Researcher: The target is a dUTPase-like domain-containing protein from a viral metagenome.

Target sequence: MSTLYVYTDNISLRNMLVGMENNRRSTDSGFDVPMLEEEVSLNADLHTFNLNIKIAALQHNRPVPSLLIPRSSLSGTPFRMANSIGLIDMGYRGNVKAKVDLICQSSGEYSISQGDRLFQICQGNFMPWDNVIIVENENDLPPAPDNRGAGGFGSTNQRINHN

Starting minibinder sequence: GEAEAARTLETLVEAMKKNKLKGPDEFRAKIKAQPGLTKQQIIQQFVAFVLKVDGDDLDDDELSRLAFKIVTKLQ

Here is the predicted structure of the unmutated complex.
């Protein structure tokens, strides 16, 4: 059983996400994330979208990684994901961000409309989420995995990267 | 309370009519059949209803933008 937990501090976005999940078809591979309104300068070669959500993905009540995947609608914009696919590590509890290249540069701006759906959150196997739960409080997100039990990551980083 | 929920419902129904979204009377009836809904719950059901009923006739992004605009005005 796969569950995606989602938190946002934006009340309008939360209401949208709850309504979207209540309408989500069981065959949809991803959970779409509507964008917040933004004007993006086209005179840079990179941009980072803050999607204003925090997530936790579980499978059989255990933390798992997930993927940030562009929707086909992104292809109609000047933006392309810089890393092709966004890996969201099972311990990441920050805001989900999408880093994009701009395929052309100019002195103008591109307008992201509030509600544009450019990205989605998927499982690694692309199976539909069994459940998506929009939580009211950030503390209701499942906690990040305890690194003490993982040993190798903390120990390796401390010995090698303690510098 | 009940008064805020009633105002929310009527504001959403009026927004549906203004924007020519389908089923404003059906949506009103659906909400009135569920006593005790909060403002937020009514808004969440509005989003689900509009995406389902108009989803075959309008572009998904256009519908998402319109729904989000209406929801934001109810803050």
């Amino acid at each position: 059983m796969s569950t995606l937990y989602v938190y946002t501090d934006n009340i309008s976005l939360r209401n949208m996400l709850v309504g979207m999940e209540n309408n989500r078809r069981s065959t949809d591979s991803g959970f779409d994330v509507p964008m917040l309104e933004e004007e993006v300068s086209l005179n840079a070669d990179l941009h980072t979208f803050n999607l204003n959500i925090k997530i936790a993905a579980l499978q059989h009540n255990r933390p798992v990684p997930s993927l940030l995947i562009p929707r086909s609608s992104l292809s109609g914009t000047p933006f392309r994901m810089a890393n092709s696919i966004g890996l969201i590590d099972m311990g990441y509890r920050g805001n989900v961000k999408a880093k994009v290249d701009l395929i052309c540069q100019s002195s103008g701006e591109y307008s992201i409309s509030q509600g544009d759906r450019l990205f989605q959150i998927c499982q690694g196997n692309f199976m539909p989420w069994d459940n998506v739960i929009i939580v009211e409080n950030e503390n209701d997100l499942p906690p990040a995995p305890d690194n003490r039990g993982a040993g190798g990551f903390g120990s390796t980083n401390q010995r090698i990267n303690h510098n | 309370g009940e008064a805020e929920a009633a105002r929310t419902l009527e504001t959403l129904v009026e927004a549906m009519k203004k924007n020519k979204l389908k089923g404003p009377d059906e949506f009103r009836a659906k909400i009135k059949a569920q006593p005790g809904l909060t403002k937020q719950q009514i808004i969440q059901q509005f989003v689900a209803f509009v995406l389902k009923v108009d989803g075959d006739d309008l572009d998904d992004d256009e519908l998402s933008r319109l729904a989000f605009k209406i929801v934001t005005k109810l803050q």

Modeller: Every structure and binding outcome discussed here is computed rather than measured.

Researcher: Would swapping the starting design for the A48->L, F68->R variant improve our hit? Binder A48 touches target G19 and N22, while binder F68 nestles among target S12, L13, M16, P34, L36, Q114 and G115.

Modeller: No, a large predicted setback, with no reliable binding pose. Arginine probably suits that largely nonpolar pocket poorly, though the leucine may also contribute.

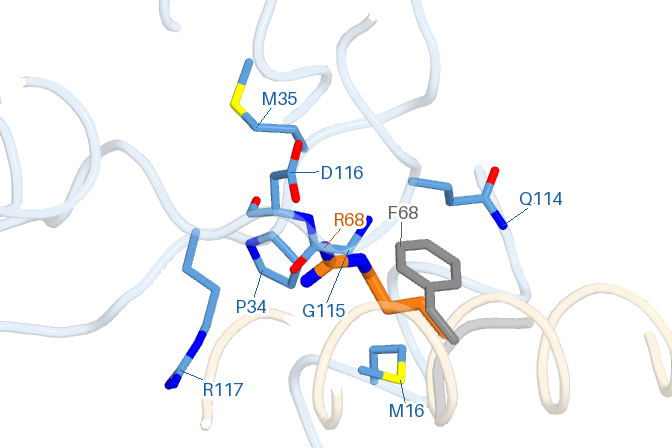
F68->R overlaid on the earlier pose near target M16, P34 and Q114, with the old side chain gray, the new one orange and target residues blue. Dashes in these pictures mark polar contacts in a single prediction; the text counts only contacts that most of the models share.

Researcher: Can I order E2->K with Q40->E without worrying about losing binding? Binder E2 has no lasting target contact; Q40 touches target I11 and hydrogen-bonds to target N15.

Modeller: No, predicted binding drops sharply. The binder's placement becomes uncertain, and the contacts don't reveal which substitution is responsible.

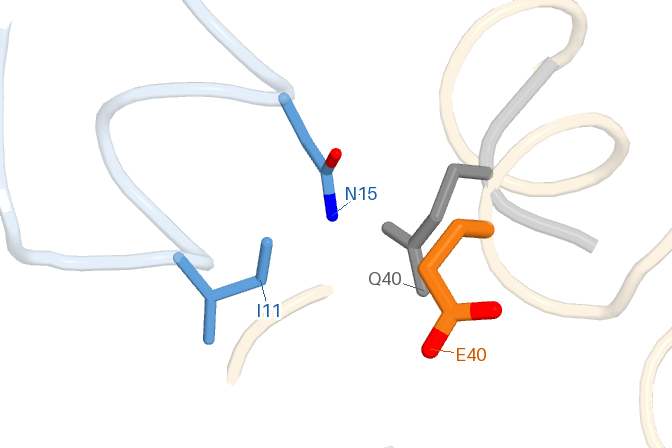
Q40->E beside target I11 and N15.

Researcher: What is your best estimate for Q40->D, D60->Q and T72->K: do they strengthen, weaken or preserve binding? The old residues hydrogen-bond to target N15, R117 and Q114 respectively, D60 through a backbone bond.

Modeller: They strengthen it, by this prediction, and all three carry forward. Binder D40 keeps the bond to target N15, Q60 only grazes target R117, and K72 rests against target Q114 while forming a salt bridge with target E37. That charge pair may help, but no substitution is tested alone.

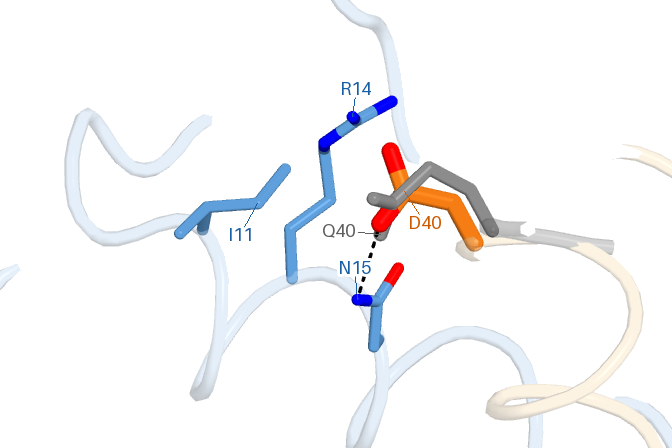
Q40->D beside target I11, R14 and N15.

Researcher: Do K52->G and R65->L tend to improve or spoil binding? Binder K52 brushes target N23; R65 lies against target S113, G115 and D116, forming a salt bridge with the aspartate.

Modeller: They are predicted to spoil it badly, leaving no dependable pose. Leucine cannot keep the salt bridge, and glycine may loosen the binder's third helix.

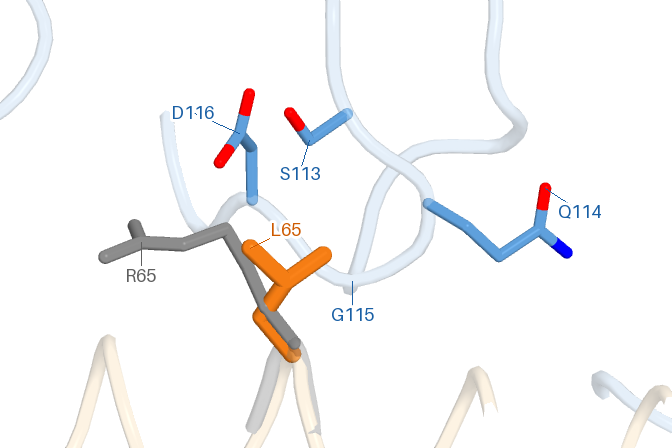
R65->L overlaid on the earlier pose near target S113, G115 and D116.

Researcher: Would replacing the best design so far with the L51->V, K52->Q, V71->R variant improve our hit? Binder L51 contacts target M20 and N23, K52 grazes that same asparagine, and V71 touches target S12.

Modeller: No, a major computed setback, without a clear docking arrangement. Valine may fall short of target M20, and arginine brings bulk and charge where a small nonpolar side chain sits.

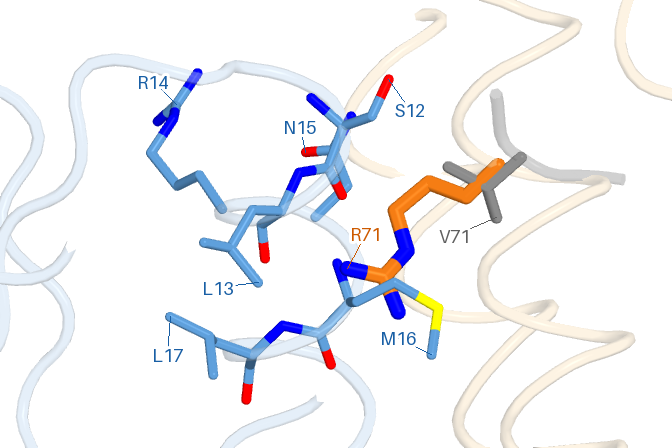
V71->R overlaid on the earlier pose near target S12, N15 and M16.

Researcher: Can I order Q60->Y and Q75->I without risking binding? Binder Q60 skims target R117, and the terminal Q75 touches target I11 and S12.

Modeller: No, binding is expected to fall steeply, and no trustworthy complex emerges. These modest contacts don't explain so large a loss.

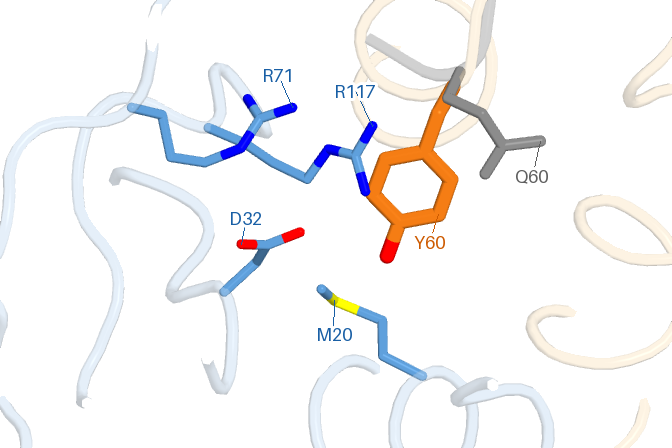
Q60->Y overlaid on the earlier pose near target M20, R71 and R117.

Researcher: Would you estimate that L51->Q, Q60->D and F68->M strengthen, weaken or preserve binding? Binder L51 meets target M20 and N23, Q60 just reaches target R117, and F68 fills the pocket around target L13 and M16.

Modeller: They weaken it greatly, by this prediction, and the pose is unresolved. Polar glutamine may be a poor partner for target M20, but its effect can't be separated from the others.

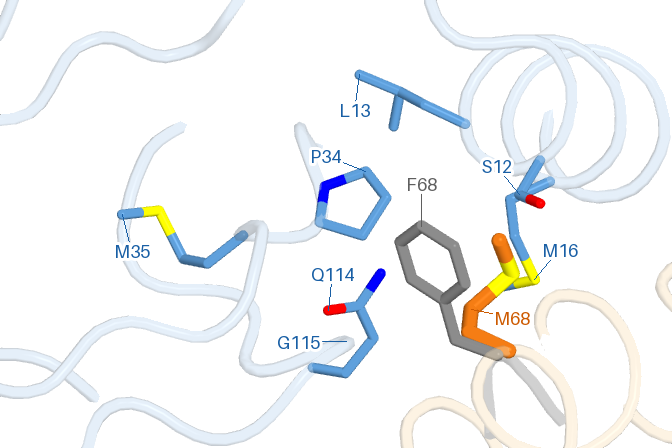
F68->M overlaid on the earlier pose near target L13, M16 and P34.

Researcher: Do I43->V, L51->Q and S64->A tend to improve or spoil binding? Binder I43 touches target N15, and L51 target M20 and N23. Binder S64 hydrogen-bonds to the backbone of target G115 and leans on target R117.

Modeller: They spoil predicted binding severely, with no credible pose. Alanine lacks serine's hydrogen-bonding hydroxyl, while the other substitutions reduce nonpolar surface, so several losses may add up.

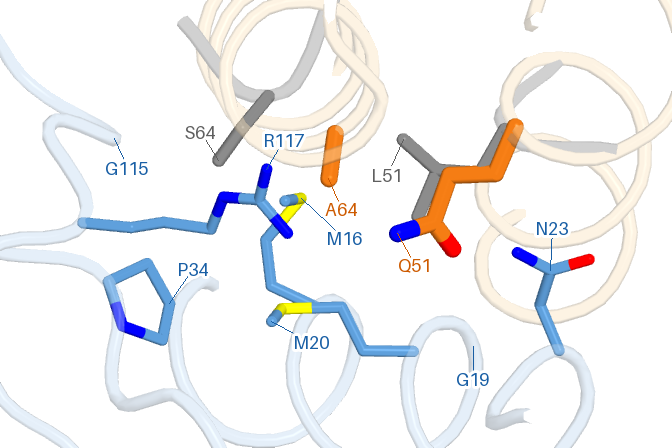
S64->A and L51->Q overlaid on the earlier pose near target M20, N23, G115 and R117.

Researcher: Would the L51->T, Q60->Y variant improve on the best design so far? Binder L51 sits against target M20 and N23, and Q60 hardly meets target R117.

Modeller: No, a large modelled setback, with the binder's position in doubt. Threonine is shorter and more polar than leucine, so it may cover the target methionine poorly. The tyrosine is also suspect, having appeared in another losing design.

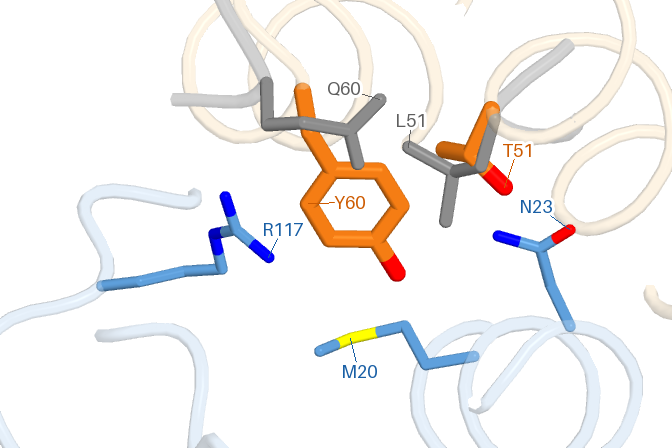
L51->T and Q60->Y overlaid on the earlier pose near target M20, N23 and R117.

Researcher: Can I order S64->E with R65->S and expect to keep binding? Binder S64 bonds to the backbone of target G115, and R65 pairs with target D116.

Modeller: No, computed binding drops heavily, and no convincing pose remains. Glutamate may crowd the target loop, and it adds negative charge near target D116 just as that residue loses its positive partner.

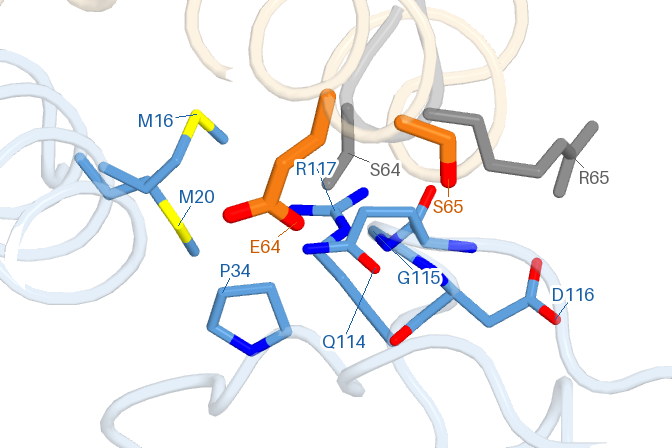
S64->E and R65->S overlaid on the earlier pose near target G115, D116 and R117.

Researcher: What is your estimate for D40->L, V47->Q and Q75->H: stronger, weaker or unchanged binding? Binder D40 hydrogen-bonds to target N15, V47 touches target M16 and G19, and Q75 touches target I11 and S12.

Modeller: Much weaker, by this prediction, with no settled arrangement. Leucine cannot make the side-chain hydrogen bond, and glutamine may be too long and polar where valine approaches the target helix.

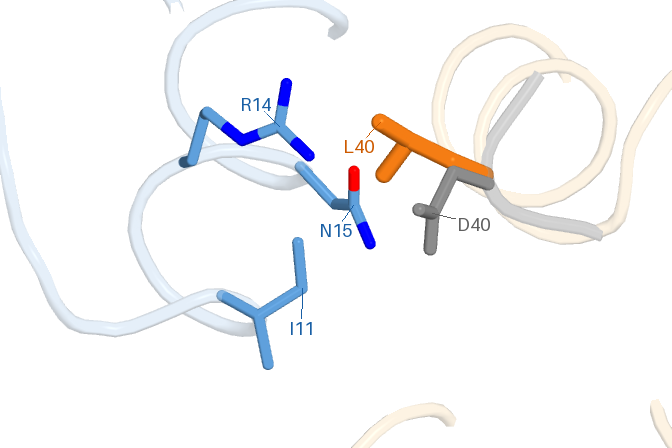
D40->L overlaid on the earlier pose near target I11, R14 and N15.

Researcher: Do Q60->M, F68->R and Q75->I tend to help or spoil binding? Binder Q60 grazes target R117, F68 occupies the pocket beside target M16, and Q75 meets target I11 and S12.

Modeller: They are expected to spoil it badly, and the binder cannot be placed reliably. Burying arginine's charge is again a plausible cause, though again it comes with other substitutions.

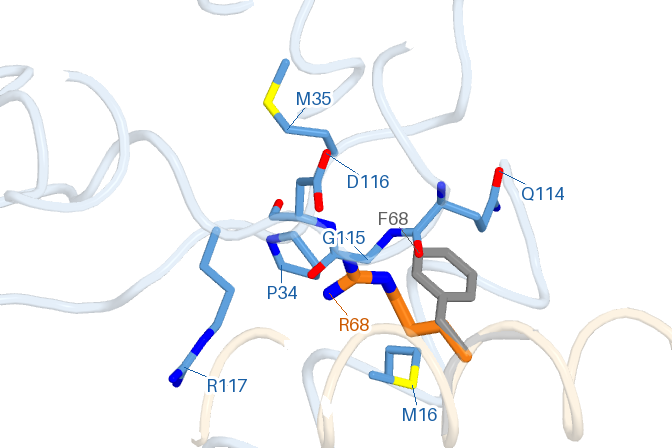
F68->R overlaid on the earlier pose near target M16, P34 and G115.

Researcher: Would swapping the best design so far for the D40->Y, A48->N, F68->M variant improve our hit? Binder D40 bonds to target N15, A48 faces target G19, and F68 contacts the pocket lined by target L13, M16 and P34.

Modeller: No, a severe predicted setback, with no well-defined complex. Tyrosine may disrupt the bond to target N15, and asparagine may crowd target G19. Methionine's share can't be read from this design.

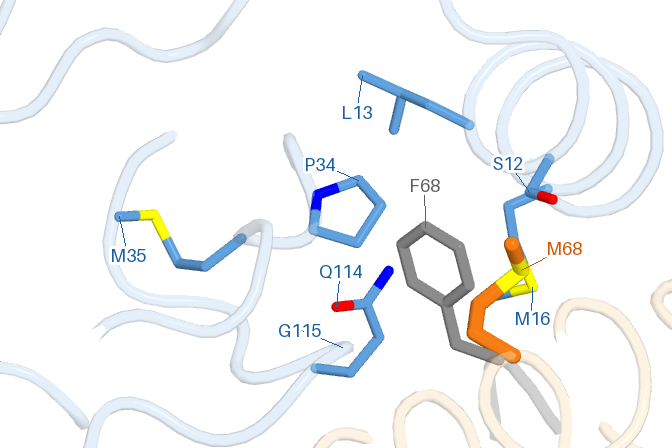
F68->M overlaid on the earlier pose near target S12, M16 and Q114.

Researcher: Can I order L51->V, D61->K and F68->Y without worrying about binding? Binder L51 touches target M20 and N23, D61 forms salt bridges with target R71 and R117, and F68 sits in the pocket by target M16.

Modeller: No, modelled binding falls sharply, and the pose is unreliable. The target arginines probably repel lysine. Valine's shorter reach and tyrosine's added hydroxyl could compound the loss.

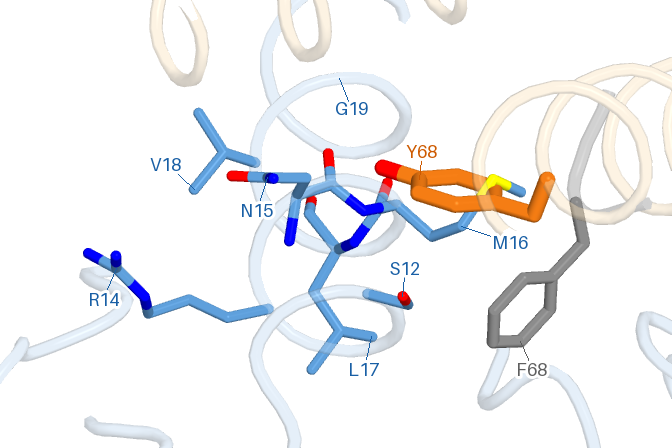
F68->Y overlaid on the earlier pose near target S12, N15 and M16.

Researcher: By your best estimate, do L58->K, Q60->D and V71->I strengthen, weaken or preserve binding? Binder L58, in a loop, has no persistent target contact, Q60 brushes target R117, and V71 touches target S12.

Modeller: They strengthen it, by this computation, and all three join the best design so far. Binder D60 makes a backbone hydrogen bond and a salt bridge with target R117, I71 reaches target M16 as well as S12, and K58 has no regular partner. Charge pairing and fuller nonpolar contact are both plausible contributors.

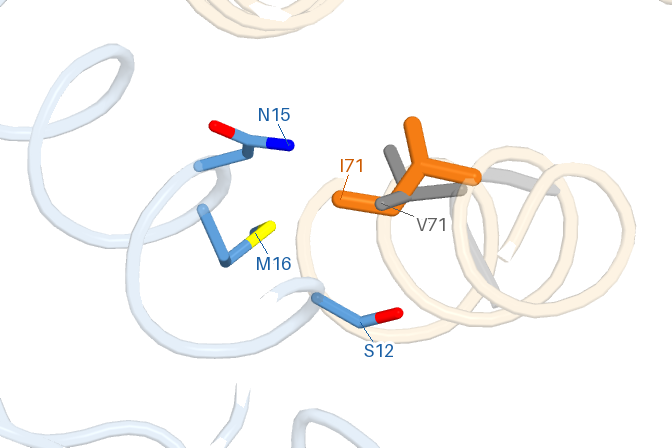
V71->I beside target S12, N15 and M16.

Researcher: Do D40->S, F68->L and K72->A tend to improve or spoil binding? Binder D40 bonds to target N15, F68 fills the pocket around target L13 and P34, and K72 pairs with target E37 and touches target Q114.

Modeller: They spoil predicted binding greatly, and the binder shifts. Its S40 only skims target V18, L68 meets target M16, M20, G115 and R117, and A72 touches target M16 and Q114, with a backbone hydrogen bond to target S12.

Binder Q44 trades target N15 for a backbone hydrogen bond with target N23, V47 leaves target M16 for N23, and I43 gains target V18. Losing the hold on target N15 while reshaping the pocket residue may let the helices slide.

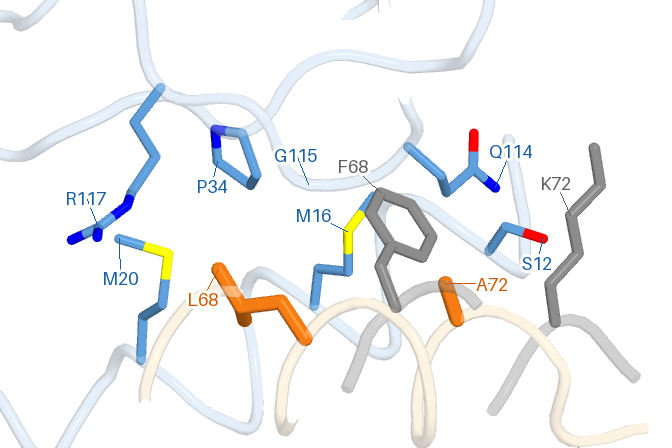
F68->L and K72->A among target S12, M16, M20, Q114 and R117.

Researcher: Would the A48->I, D60->R, D61->T variant be a better hit than the best design so far? Binder A48 touches target G19, D60 pairs with target R117, and D61 with target R71 and R117.

Modeller: No, a large computed setback, lacking any dependable pose. Removing both acids and adding arginine probably turns attraction into repulsion, and isoleucine may be too bulky against the target glycine.

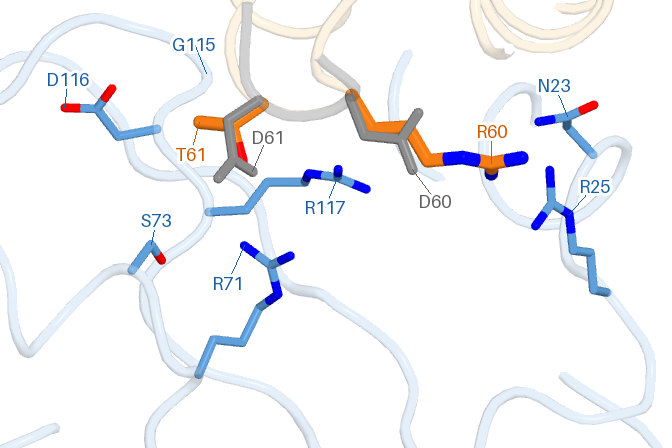
D60->R and D61->T overlaid on the earlier pose near target R25, R71 and R117.

Researcher: Can I order F68->M with K72->T without fear of losing binding? Binder F68 contacts target S12, L13, M16, P34, L36, Q114 and G115; K72 pairs with target E37 and touches target Q114.

Modeller: Yes, binding is predicted to improve, and both are kept. Binder M68 retains the pocket contacts except target P34 and L36, while T72 gives up the salt bridge and restores the hydrogen bond to target Q114. Flexible, nonpolar methionine may adapt well to the pocket, though either substitution could drive the gain. Its earlier losses probably reflect the accompanying substitutions or the different background.

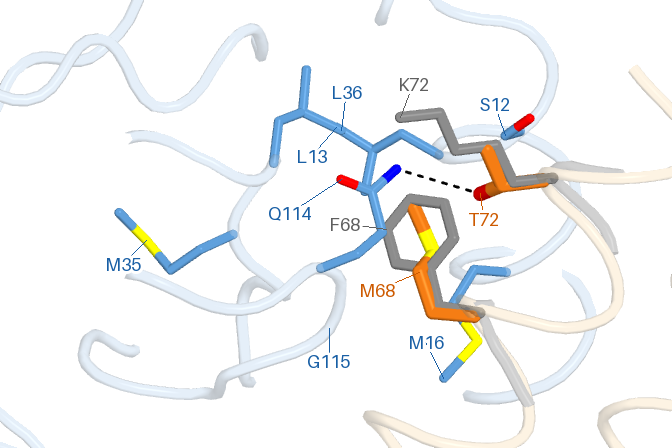
F68->M and K72->T among target L13, M16, L36 and Q114.

Researcher: Do Q44->W, R65->L and A67->E tend to improve or spoil binding? Binder Q44 hydrogen-bonds to target N15 and touches target V18, R65 pairs with target D116, and A67 rests on target M16.

Modeller: They are predicted to spoil it severely, leaving the pose undetermined. Tryptophan and leucine probably forfeit the polar links, while glutamate puts charge against a nonpolar methionine.

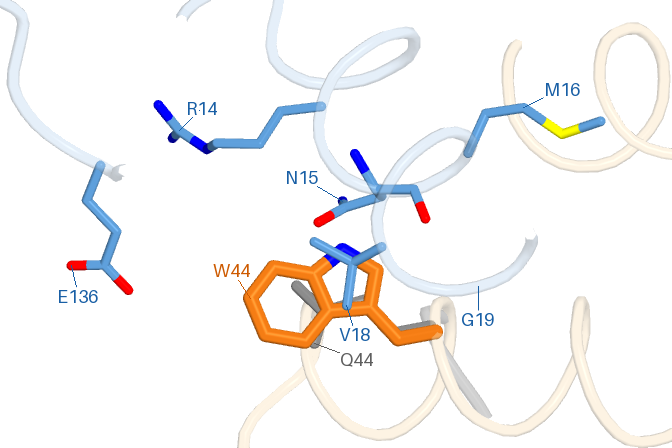
Q44->W overlaid on the earlier pose near target R14, N15 and V18.

Researcher: Which design is best overall?

Modeller: The one produced by F68->M and K72->T, with a confidently modelled interface and far better predicted binding than the start. Binder positions 60 and 72 are back to their original residues, so the net substitutions are Q40->D, L58->K, F68->M and V71->I.

Final sequence: GEAEAARTLETLVEAMKKNKLKGPDEFRAKIKAQPGLTKDQIIQQFVAFVLKVDGDDKDDDELSRLAMKIITKLQ

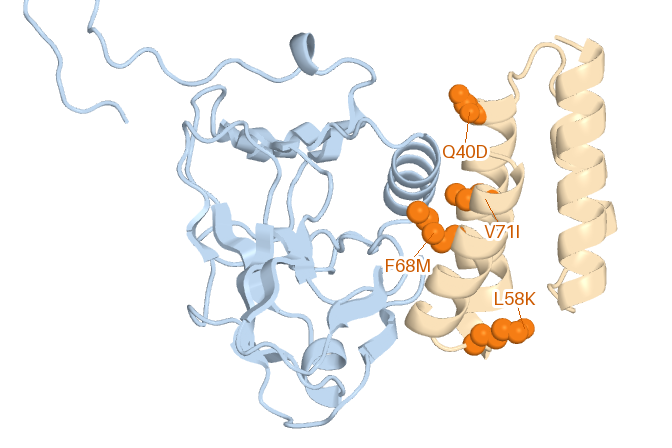
The whole final complex, with the target pale blue, the binder pale orange and side chains that differ from the start as orange spheres.

Researcher: What does this target want from a binder?

Modeller: The predictions favor a nonpolar center edged by polar partners, although the substitutions come in groups, so each position's preference is an inference. On the binder's third helix, they favor D40 and Q44 hydrogen-bonding to target N15 with I43 alongside, compact V47 and A48 against target G19, and L51 reaching target M20.

On the binder's fourth helix, they favor methionine or phenylalanine at 68, with nonpolar A67 and I71 around target M16. Acidic D60 and D61 suit the target's R71 and R117 patch, small S64 bonds to the backbone of target G115, R65 pairs with target D116, and T72 bonds to target Q114.

They disfavor designs that put charge at binder positions 67, 68 or 71, positive residues at 60 or 61, larger side chains at 48, or shorter or polar ones at 51, as well as those that give up the polar links at 44, 64 or 65.